# A helical minibinder against a bacterial histidine kinase

The target was a bacterial histidine kinase, possibly a single domain of the full protein.

Target sequence: MKRDTVNLSGIAASILNDLKQLQPQRSVATHIALDISANGDPNLLRIALENLLRNAWKFTAKHAAPTIEFGTLHEGDKPVYFVSDNGAGFDMTYAGKLFGAFQRMHKPQEFEGTGIGLAIVHRIIQRHGGRIWAEAEPERGATFFFTLT

Starting binder, 93 residues: NEDFEESFEDLLDILEDIAGVSKEEAKEIIKKNLPQLKGAAQNIFLKIVVTMIVKGDKGELESFLKEFNEIKSEEDKEKFLKGKDIEYIKKLQ

The two are predicted to dock like this:
């Protein structure tokens, strides 16, 4: 695995801009914290962020005033990165299964997908020596948190 | 793109681990086609191919690759991929 200084804010902005161009009829409020960088593999981290941001985009599709945020917090000396949305959310009783392959948090009629994207993110984060977890509530949205050390 | 090949090998290891995807088949498809693309187009191509391989829909994968490879210009390949990405997003609604 290659490790470079990666501009996470730039990657997040690029991904959200592409989604807006693909569905210009959607009015999604996006908030990207500035100057977030990390040490890691730029191609793998782009794939991880794309999976997280596409999930946020997908699960806000039925919201009247959708919002998506990318930012960072600090737990002591370690940054904690997050992708947050105000979409459909999920019941936290399923939290233990979030990152398994072919897992679905919603009924098939509500949202399409293979259920593999979060498993990919989990493995990318693990290869960086980090952790990923979520906080969510049905109809109130979800936040995915991760570390890269 | 040597840096891209290393990251790509890690991605193949991840896909083999979580989905049982044949590393050799996926490697040949992606290694042949991905260097023709850049940036967001590479990610769209990867997502489409990975999804079709995971679903086990070899007929759909072969049809997609045939259409993609018949397109001569990089710009038109990118438009084709963006069109397929729109179809995927519409299925999410």
């Amino acid at each position: 695995m290659k490790r470079d200084t990666v501009n996470l804010s730039g990657i997040a902005a690029s991904i959200l801009n592409d989604l807006k161009q693909l569905q210009p009829q959607r009015s999604v409020a996006t908030h990207i914290a500035l100057d977030i960088s990390a040490n890691g593999d730029p191609n793998l981290l782009r794939i991880a962020l794309e999976n997280l941001l596409r999930n946020a985009w997908k699960f806000t599709a039925k919201h009247a005033a959708p919002t998506i945020e990318f930012g960072t917090l600090h737990e002591g000396d370690k940054p904690v990165y997050f992708v947050s949305d105000n979409g459909a959310g999920f019941d936290m009783t399923y939290a233990g299964k979030l990152f398994g392959a072919f897992q679905r948090m919603h009924k098939p009629q509500e949202f399409e997908g293979t259920g593999i994207g979060l498993a990919i993110v989990h493995r990318i984060i693990q290869r960086h020596g980090g952790r990923i977890w979520a906080e969510a509530e049905p109809e109130r949205g979800a936040t995915f948190f991760f570390t890269l050390t | 793109n040597e840096d891209f090949e290393e990251s790509f090998e890690d991605l193949l290891d991840i896909l083999e681990d979580i989905a049982g995807v044949s590393k050799e088949e996926a490697k040949e498809i992606i290694k042949k086609n991905l260097p023709q693309l850049k940036g967001a187009a590479q990610n769209i191509f990867l997502k489409i191919v990975v999804t079709m391989i995971v679903k086990g829909d070899k007929g759909e994968l072969e049809s997609f690759l045939k259409e993609f490879n018949e397109i001569k210009s990089e710009e038109d390949k990118e438009k084709f991929l963006k069109g397929k990405d729109i179809e995927y997003i519409k299925k999410l609604q």

The site lay mostly on target helices. It included the hydrophobic I47, I116, A119, I120 and I124, the arginines R54, R123 and R127, and the polar N43 and N51, along with L22 and the loop residue E112. The binder faced it mainly with helices 1, 3 and 5.

All structures and outcomes here are predictions from a model, and none was checked by experiment. Each mutant carried substitutions in the binder and was compared with the baseline, the best design up to that point.

## Helix 1 and the binder's C-terminal end

The first mutant combined I18E with L92N and was disfavored by the calculation. Binder I18 had rested against target A119, I120 and R123, and binder L92 against target K58. The mutant could not be placed reliably, so its contacts were unknown. Putting a carboxylate against a largely nonpolar patch was a plausible cost, though the loss of the leucine may also have mattered.

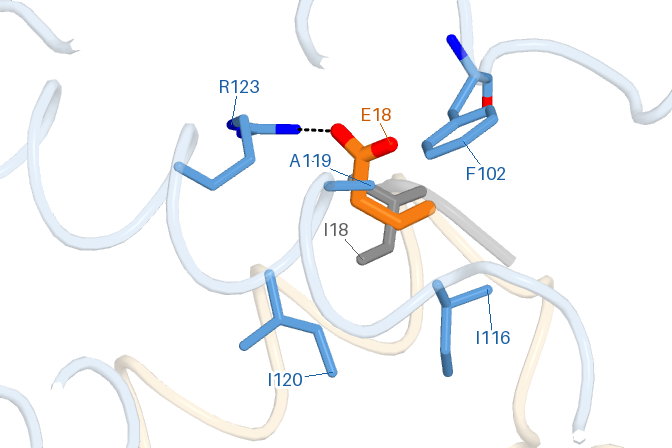
I18E near target A119, I120 and R123, with the old side chain gray, the new one orange and target residues blue. Throughout, dashed lines are the polar contacts of just the one model drawn; the text counts only contacts that most of the models share.

With D10E, D17R, D85W and Q93R, predicted binding was weaker. Binder D10, D17 and D85 had formed salt bridges with target R127, R123 and R54, respectively, while binder Q93 only grazed target Q23. No dependable binding mode emerged. Removing acids and adding arginines probably suited this arginine-rich surface poorly, but no single substitution could be blamed.

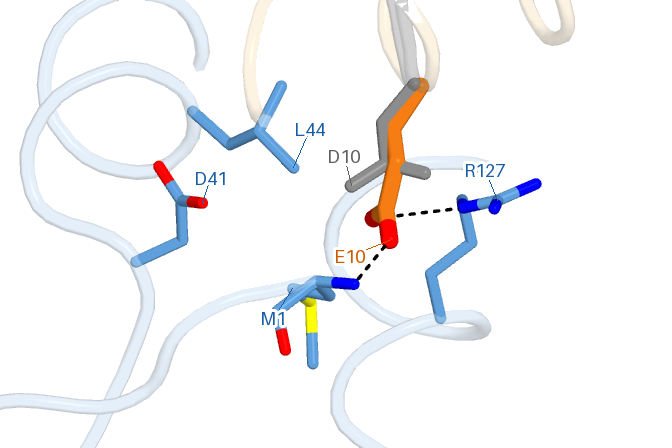
D10E with target M1, D41, L44 and R127.

D10L together with K91L left the score about level, and the starting design remained the baseline. Binder D10 had paired with target R127 and hydrogen-bonded to the M1 backbone, but also sat near the like-charged D41. Leucine instead lay against target M1 and L44. Binder position 91 lost its contact with target E112, and the binder shifted. New packing and relief from repulsion may have offset the lost polar contacts.

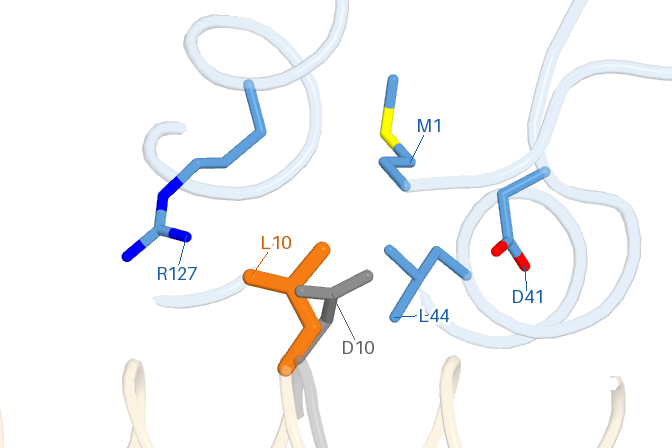
D10L with target M1, D41, L44 and R127.

## Helix 3 and its surroundings

The pair K47F and V50T made the modelled interaction far stronger. Binder K47 had held a positive charge beside target R54, whereas phenylalanine packed against both R54 and target N51. An aromatic ring can lie along an arginine without repelling it, which probably explained much of the gain, although the substitutions were not separated. Binder T50 just reached target I120, and binder V54 gained contact with it too. This mutant became the baseline.

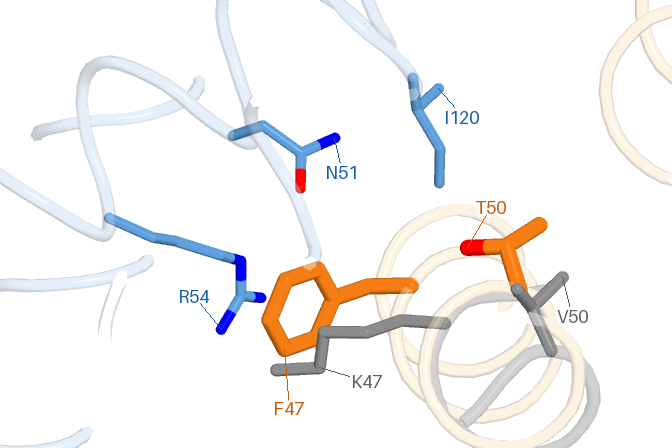
K47F and V50T with target N51, R54 and I120.

Combining D13G with K55R gave a design far inferior by the score, with no trustworthy placement on the target. Binder D13 had formed a salt bridge with target R127, and binder K55 had paired with target E112 while touching I116. Arginine preserves the lysine's charge, but glycine removes the acid and tends to destabilize a helix, making D13G the likelier cause.

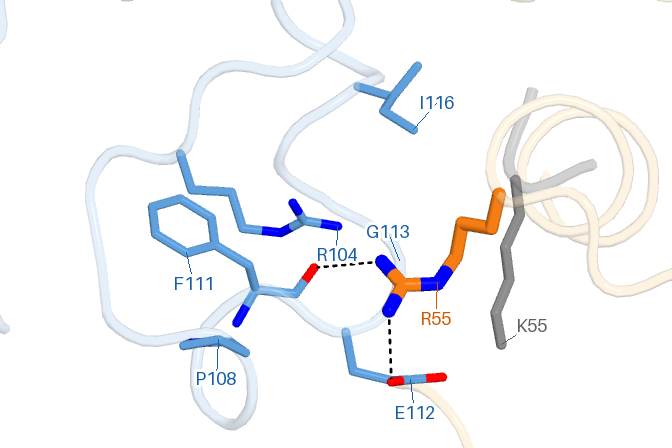
K55R with target E112, G113 and I116.

Predicted binding was weaker for D17H with F47R. Binder H17 still touched target R123 but lacked the aspartate's salt bridge. Binder R47 found a salt bridge with target E50, yet lost the ring's contact with target N51 and brought positive charge back beside R54. Either the missing acid or the renewed repulsion could have outweighed the new ion pair.

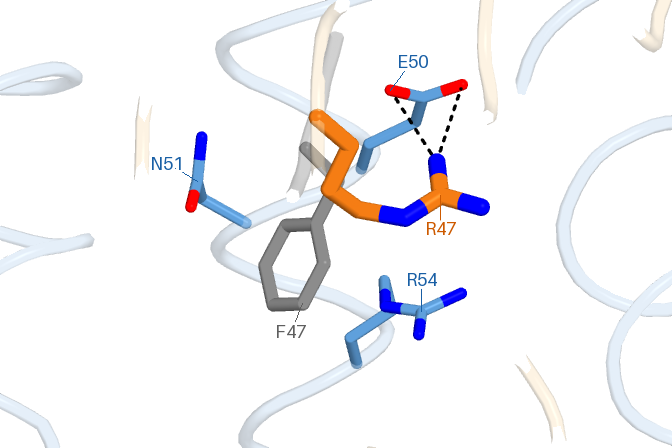
F47R with target E50, N51 and R54.

The calculation favored A40S with T51Q, and both were carried forward. Binder position 40 only brushed target D18, before and after. At binder position 51, threonine had hardly reached target I116, while the longer glutamine packed against it and, in later models of this design's descendant, hydrogen-bonded to target N51. The extra reach seemed the more likely source of the gain.

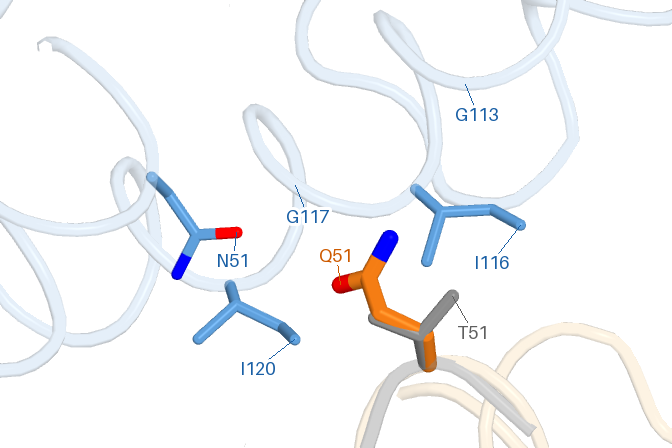
T51Q with target N51, I116 and I120.

## The rim and the length of helix 1

K27R, I48L, E74Q and I86K, made together, were superior by the score and formed the next baseline. Binder positions 27, 48 and 74 had no lasting target contact in either form, and K86 touched target L22 less than the isoleucine had. The contacts therefore did not explain the improvement.

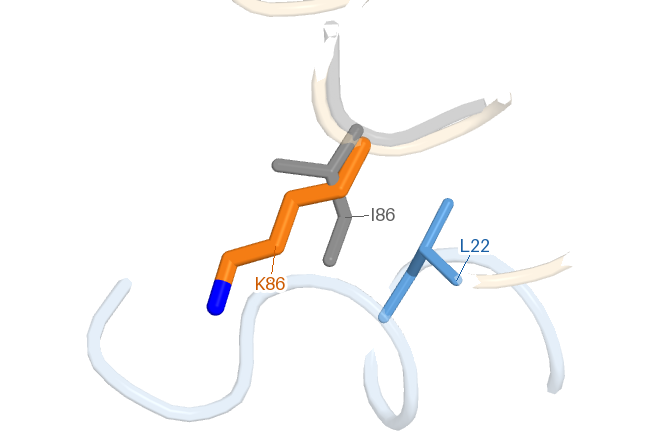
I86K beside target L22.

The next mutant carried S7L, D13I, D17N and I18V, all in helix 1, and its predicted binding was much weaker. Binder S7 had hydrogen-bonded to target D41 and N43, binder D13 and D17 had paired with target R127 and R123, and binder I18 had covered target A119 and I120. The model found no convincing arrangement for the complex. Stripping polar partners while shortening a hydrophobic anchor probably removed too much of this helix's support.

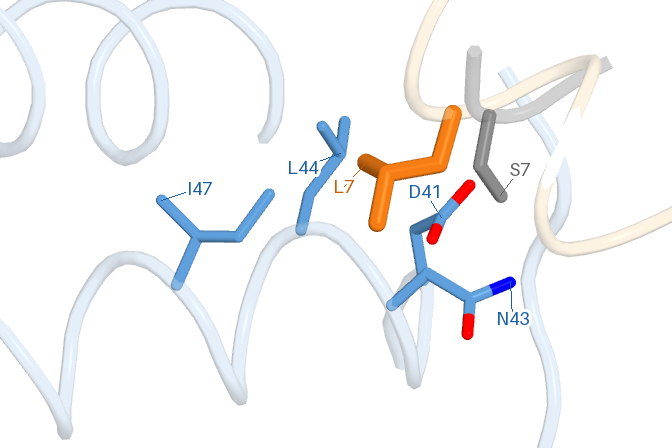
S7L, overlaid on the earlier design's pose, with target D41, N43, L44 and I47.

## The face opposite target N51 and I116

F47K, Q51I, M52L and K55R were together strongly disfavored by the calculation. Like arginine before it, lysine at binder position 47 paired with target E50 but sat close to the positive R54. Binder I51 kept neither the glutamine's hydrogen bond to target N51 nor its packing on I116. Binder R55 lost touch with target E112 and barely reached I116, while position 52 stayed off the interface. The return of a cation at position 47 was a likely contributor.

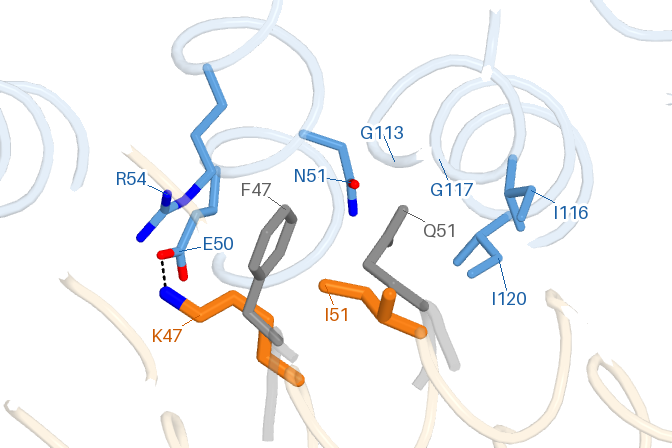
F47K and Q51I with target E50, N51, R54 and I116.

For Q51R with Y88M, the modelled interaction got weaker. Binder R51 kept both the hydrogen bond to target N51 and the packing on I116, and binder M88 lost only the tyrosine's faint contact with target G113. These contacts offered little explanation, though added positive charge near a basic surface may have been a cost.

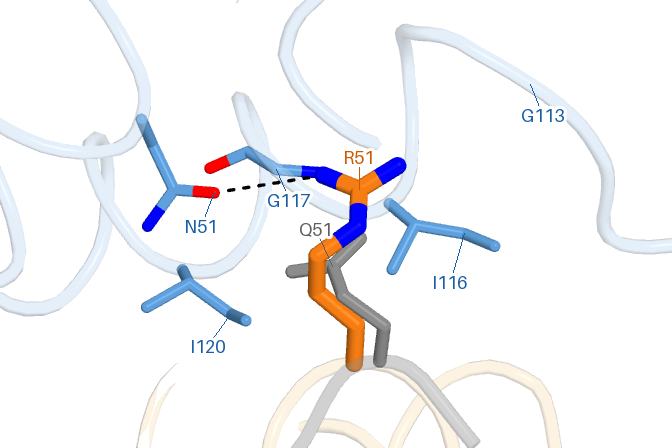
Q51R with target N51, G113 and I116.

Pairing T50L with Q51I made no clear difference to predicted binding, so the baseline was kept. Binder L50 packed against target I47, where threonine had only skimmed I120. Binder I51 gave up the hydrogen bond to target N51 but this time stayed against I116, and binder Y88 gained a hydrogen bond to target K58. The glutamine's hydrogen bond thus appeared replaceable when other contacts compensated.

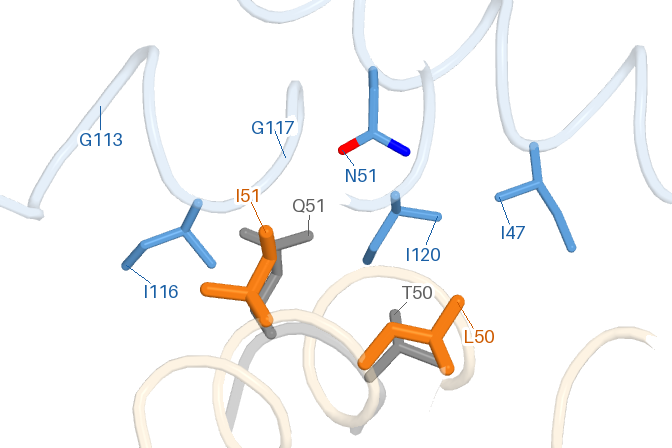
Q51I and T50L with target I47, N51, I116 and I120.

The calculation was essentially indifferent to K55R with K86R, and neither was retained. Binder R55 kept contact with target I116 but not E112, while binder R86 packed against target L22 and hydrogen-bonded to its backbone. Since K55R was tolerated here, the two earlier large losses involving it probably owed more to the accompanying substitutions.

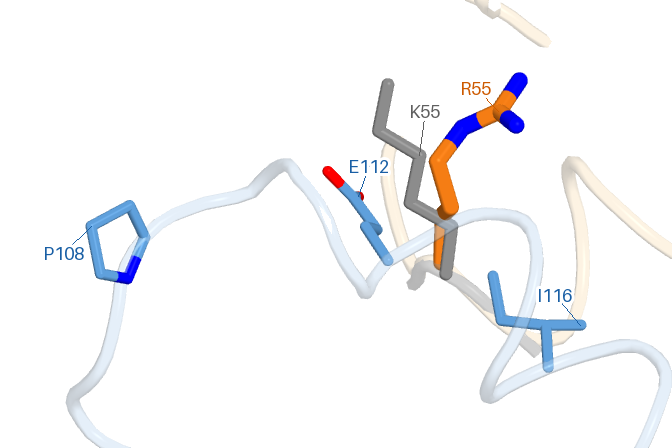
K55R with target P108, E112 and I116.

## Around target I47 and within the binder

L11M plus L46E made the modelled interaction much weaker. Both binder leucines had packed against target I47, and the mutant had no reliable docked structure. Methionine remains hydrophobic, whereas glutamate is costly to shield from water, so L46E was the more probable cause.

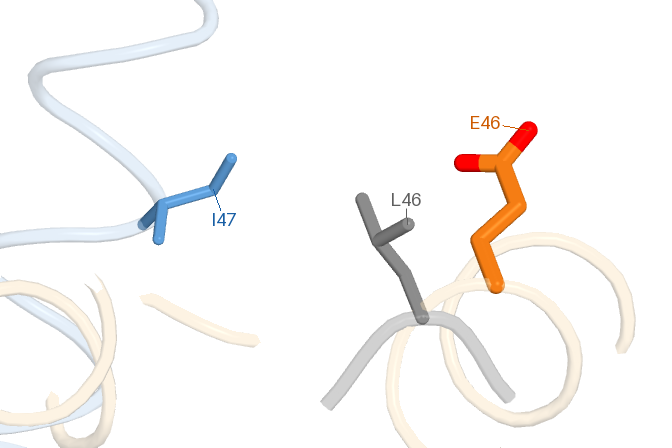
L46E, overlaid on the earlier design's pose, beside target I47.

With L12F and I71N, predicted binding was stronger, and the baseline took on both. Neither binder position made steady contact with the target, before or after. Elsewhere, binder I89 gained packing on target L22 and Q23, and binder Q93 a hydrogen bond to Q23, while binder L46 lost contact with target I47. Any effect was presumably indirect, perhaps through the seating of the helices.

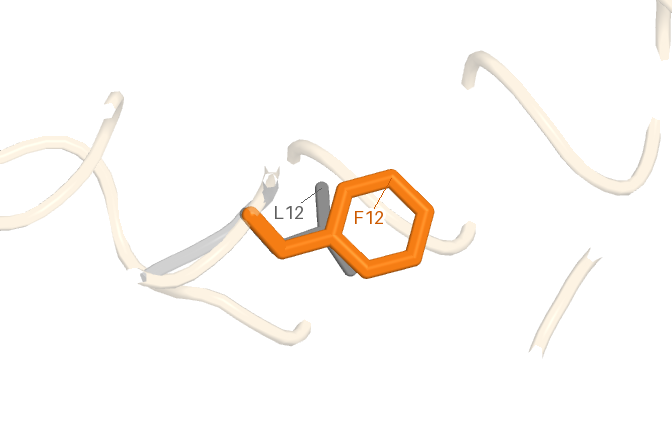
L12F, with no target residue close enough to be drawn.

## The arginines and the patch at target I116

The mutant bearing F8Y and D85S was inferior by the score. Tyrosine at binder position 8 lay against target N43 just as phenylalanine had. Binder S85, however, traded the aspartate's salt bridge with target R54 for a hydrogen bond, and both it and binder I89 lost contact with target L22. A neutral hydroxyl was probably a poorer partner for the arginine than a carboxylate.

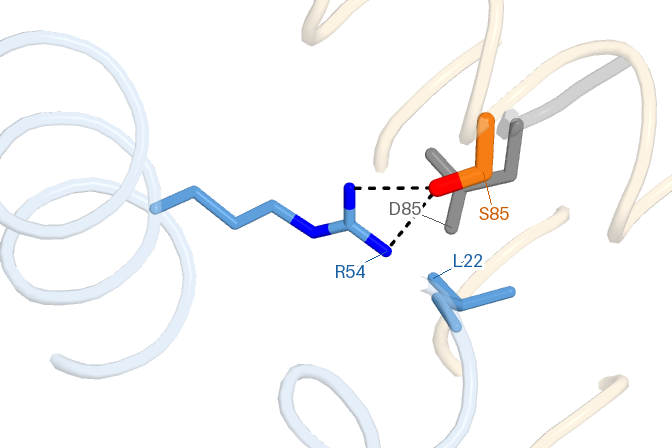
D85S with target L22 and R54.

D13S with V54H was disfavored by the calculation. Binder S13 scarcely reached target R127, losing the aspartate's salt bridge. Binder V54 had packed against target I116 and I120, but the larger, more polar histidine held no steady contact. Each substitution removed an interaction, and their shares of the loss could not be separated.

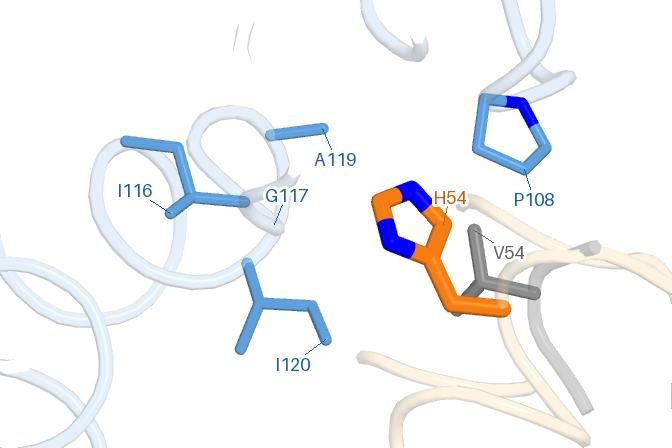
V54H with target I116, A119 and I120.

## What the target wants from a binder

The best design was the baseline that took on L12F and I71N. It also carried K27R, A40S, K47F, I48L, V50T, T51Q, E74Q and I86K. It was far superior to the start by the score, and its interface was predicted with confidence.

Final sequence: NEDFEESFEDLFDILEDIAGVSKEEAREIIKKNLPQLKGSAQNIFLFLVTQMIVKGDKGELESFLKEFNENKSQEDKEKFLKGKDKEYIKKLQ

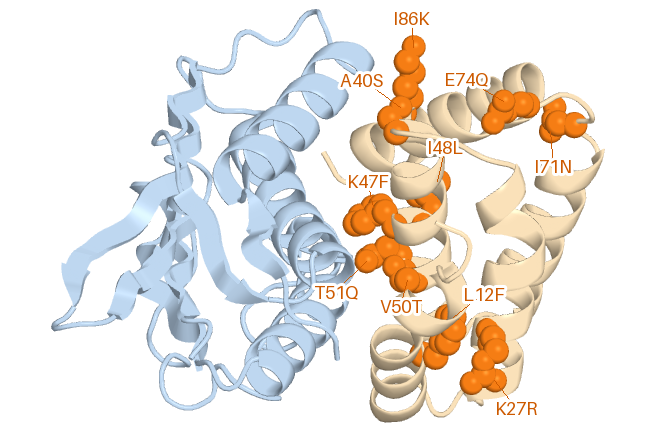
The final complex, with the target pale blue, the binder pale orange and side chains that differ from the start as orange spheres.

Because substitutions came in groups, advice on any one position remains an inference. The predictions favored aliphatic side chains against the target's hydrophobic patches: binder I14 against I124, I18 against A119 and I120, V54 against I116 and I120, and L11 against I47. They also favored acids facing the arginines, especially binder D13 at target R127 and D85 at target R54. Every mutant that replaced binder D17 scored worse, although its salt bridge was absent from the final model, whereas D10 appeared replaceable.

At binder position 47, the predictions favored an aromatic ring against target N51 and R54. Position 51 suited a side chain that reached target I116, with glutamine adding a hydrogen bond to N51. They disfavored designs that put a cation at binder position 47, stripped acids from positions 13, 17 or 85, or placed charged or polar side chains at the hydrophobic positions 18, 46 and 54.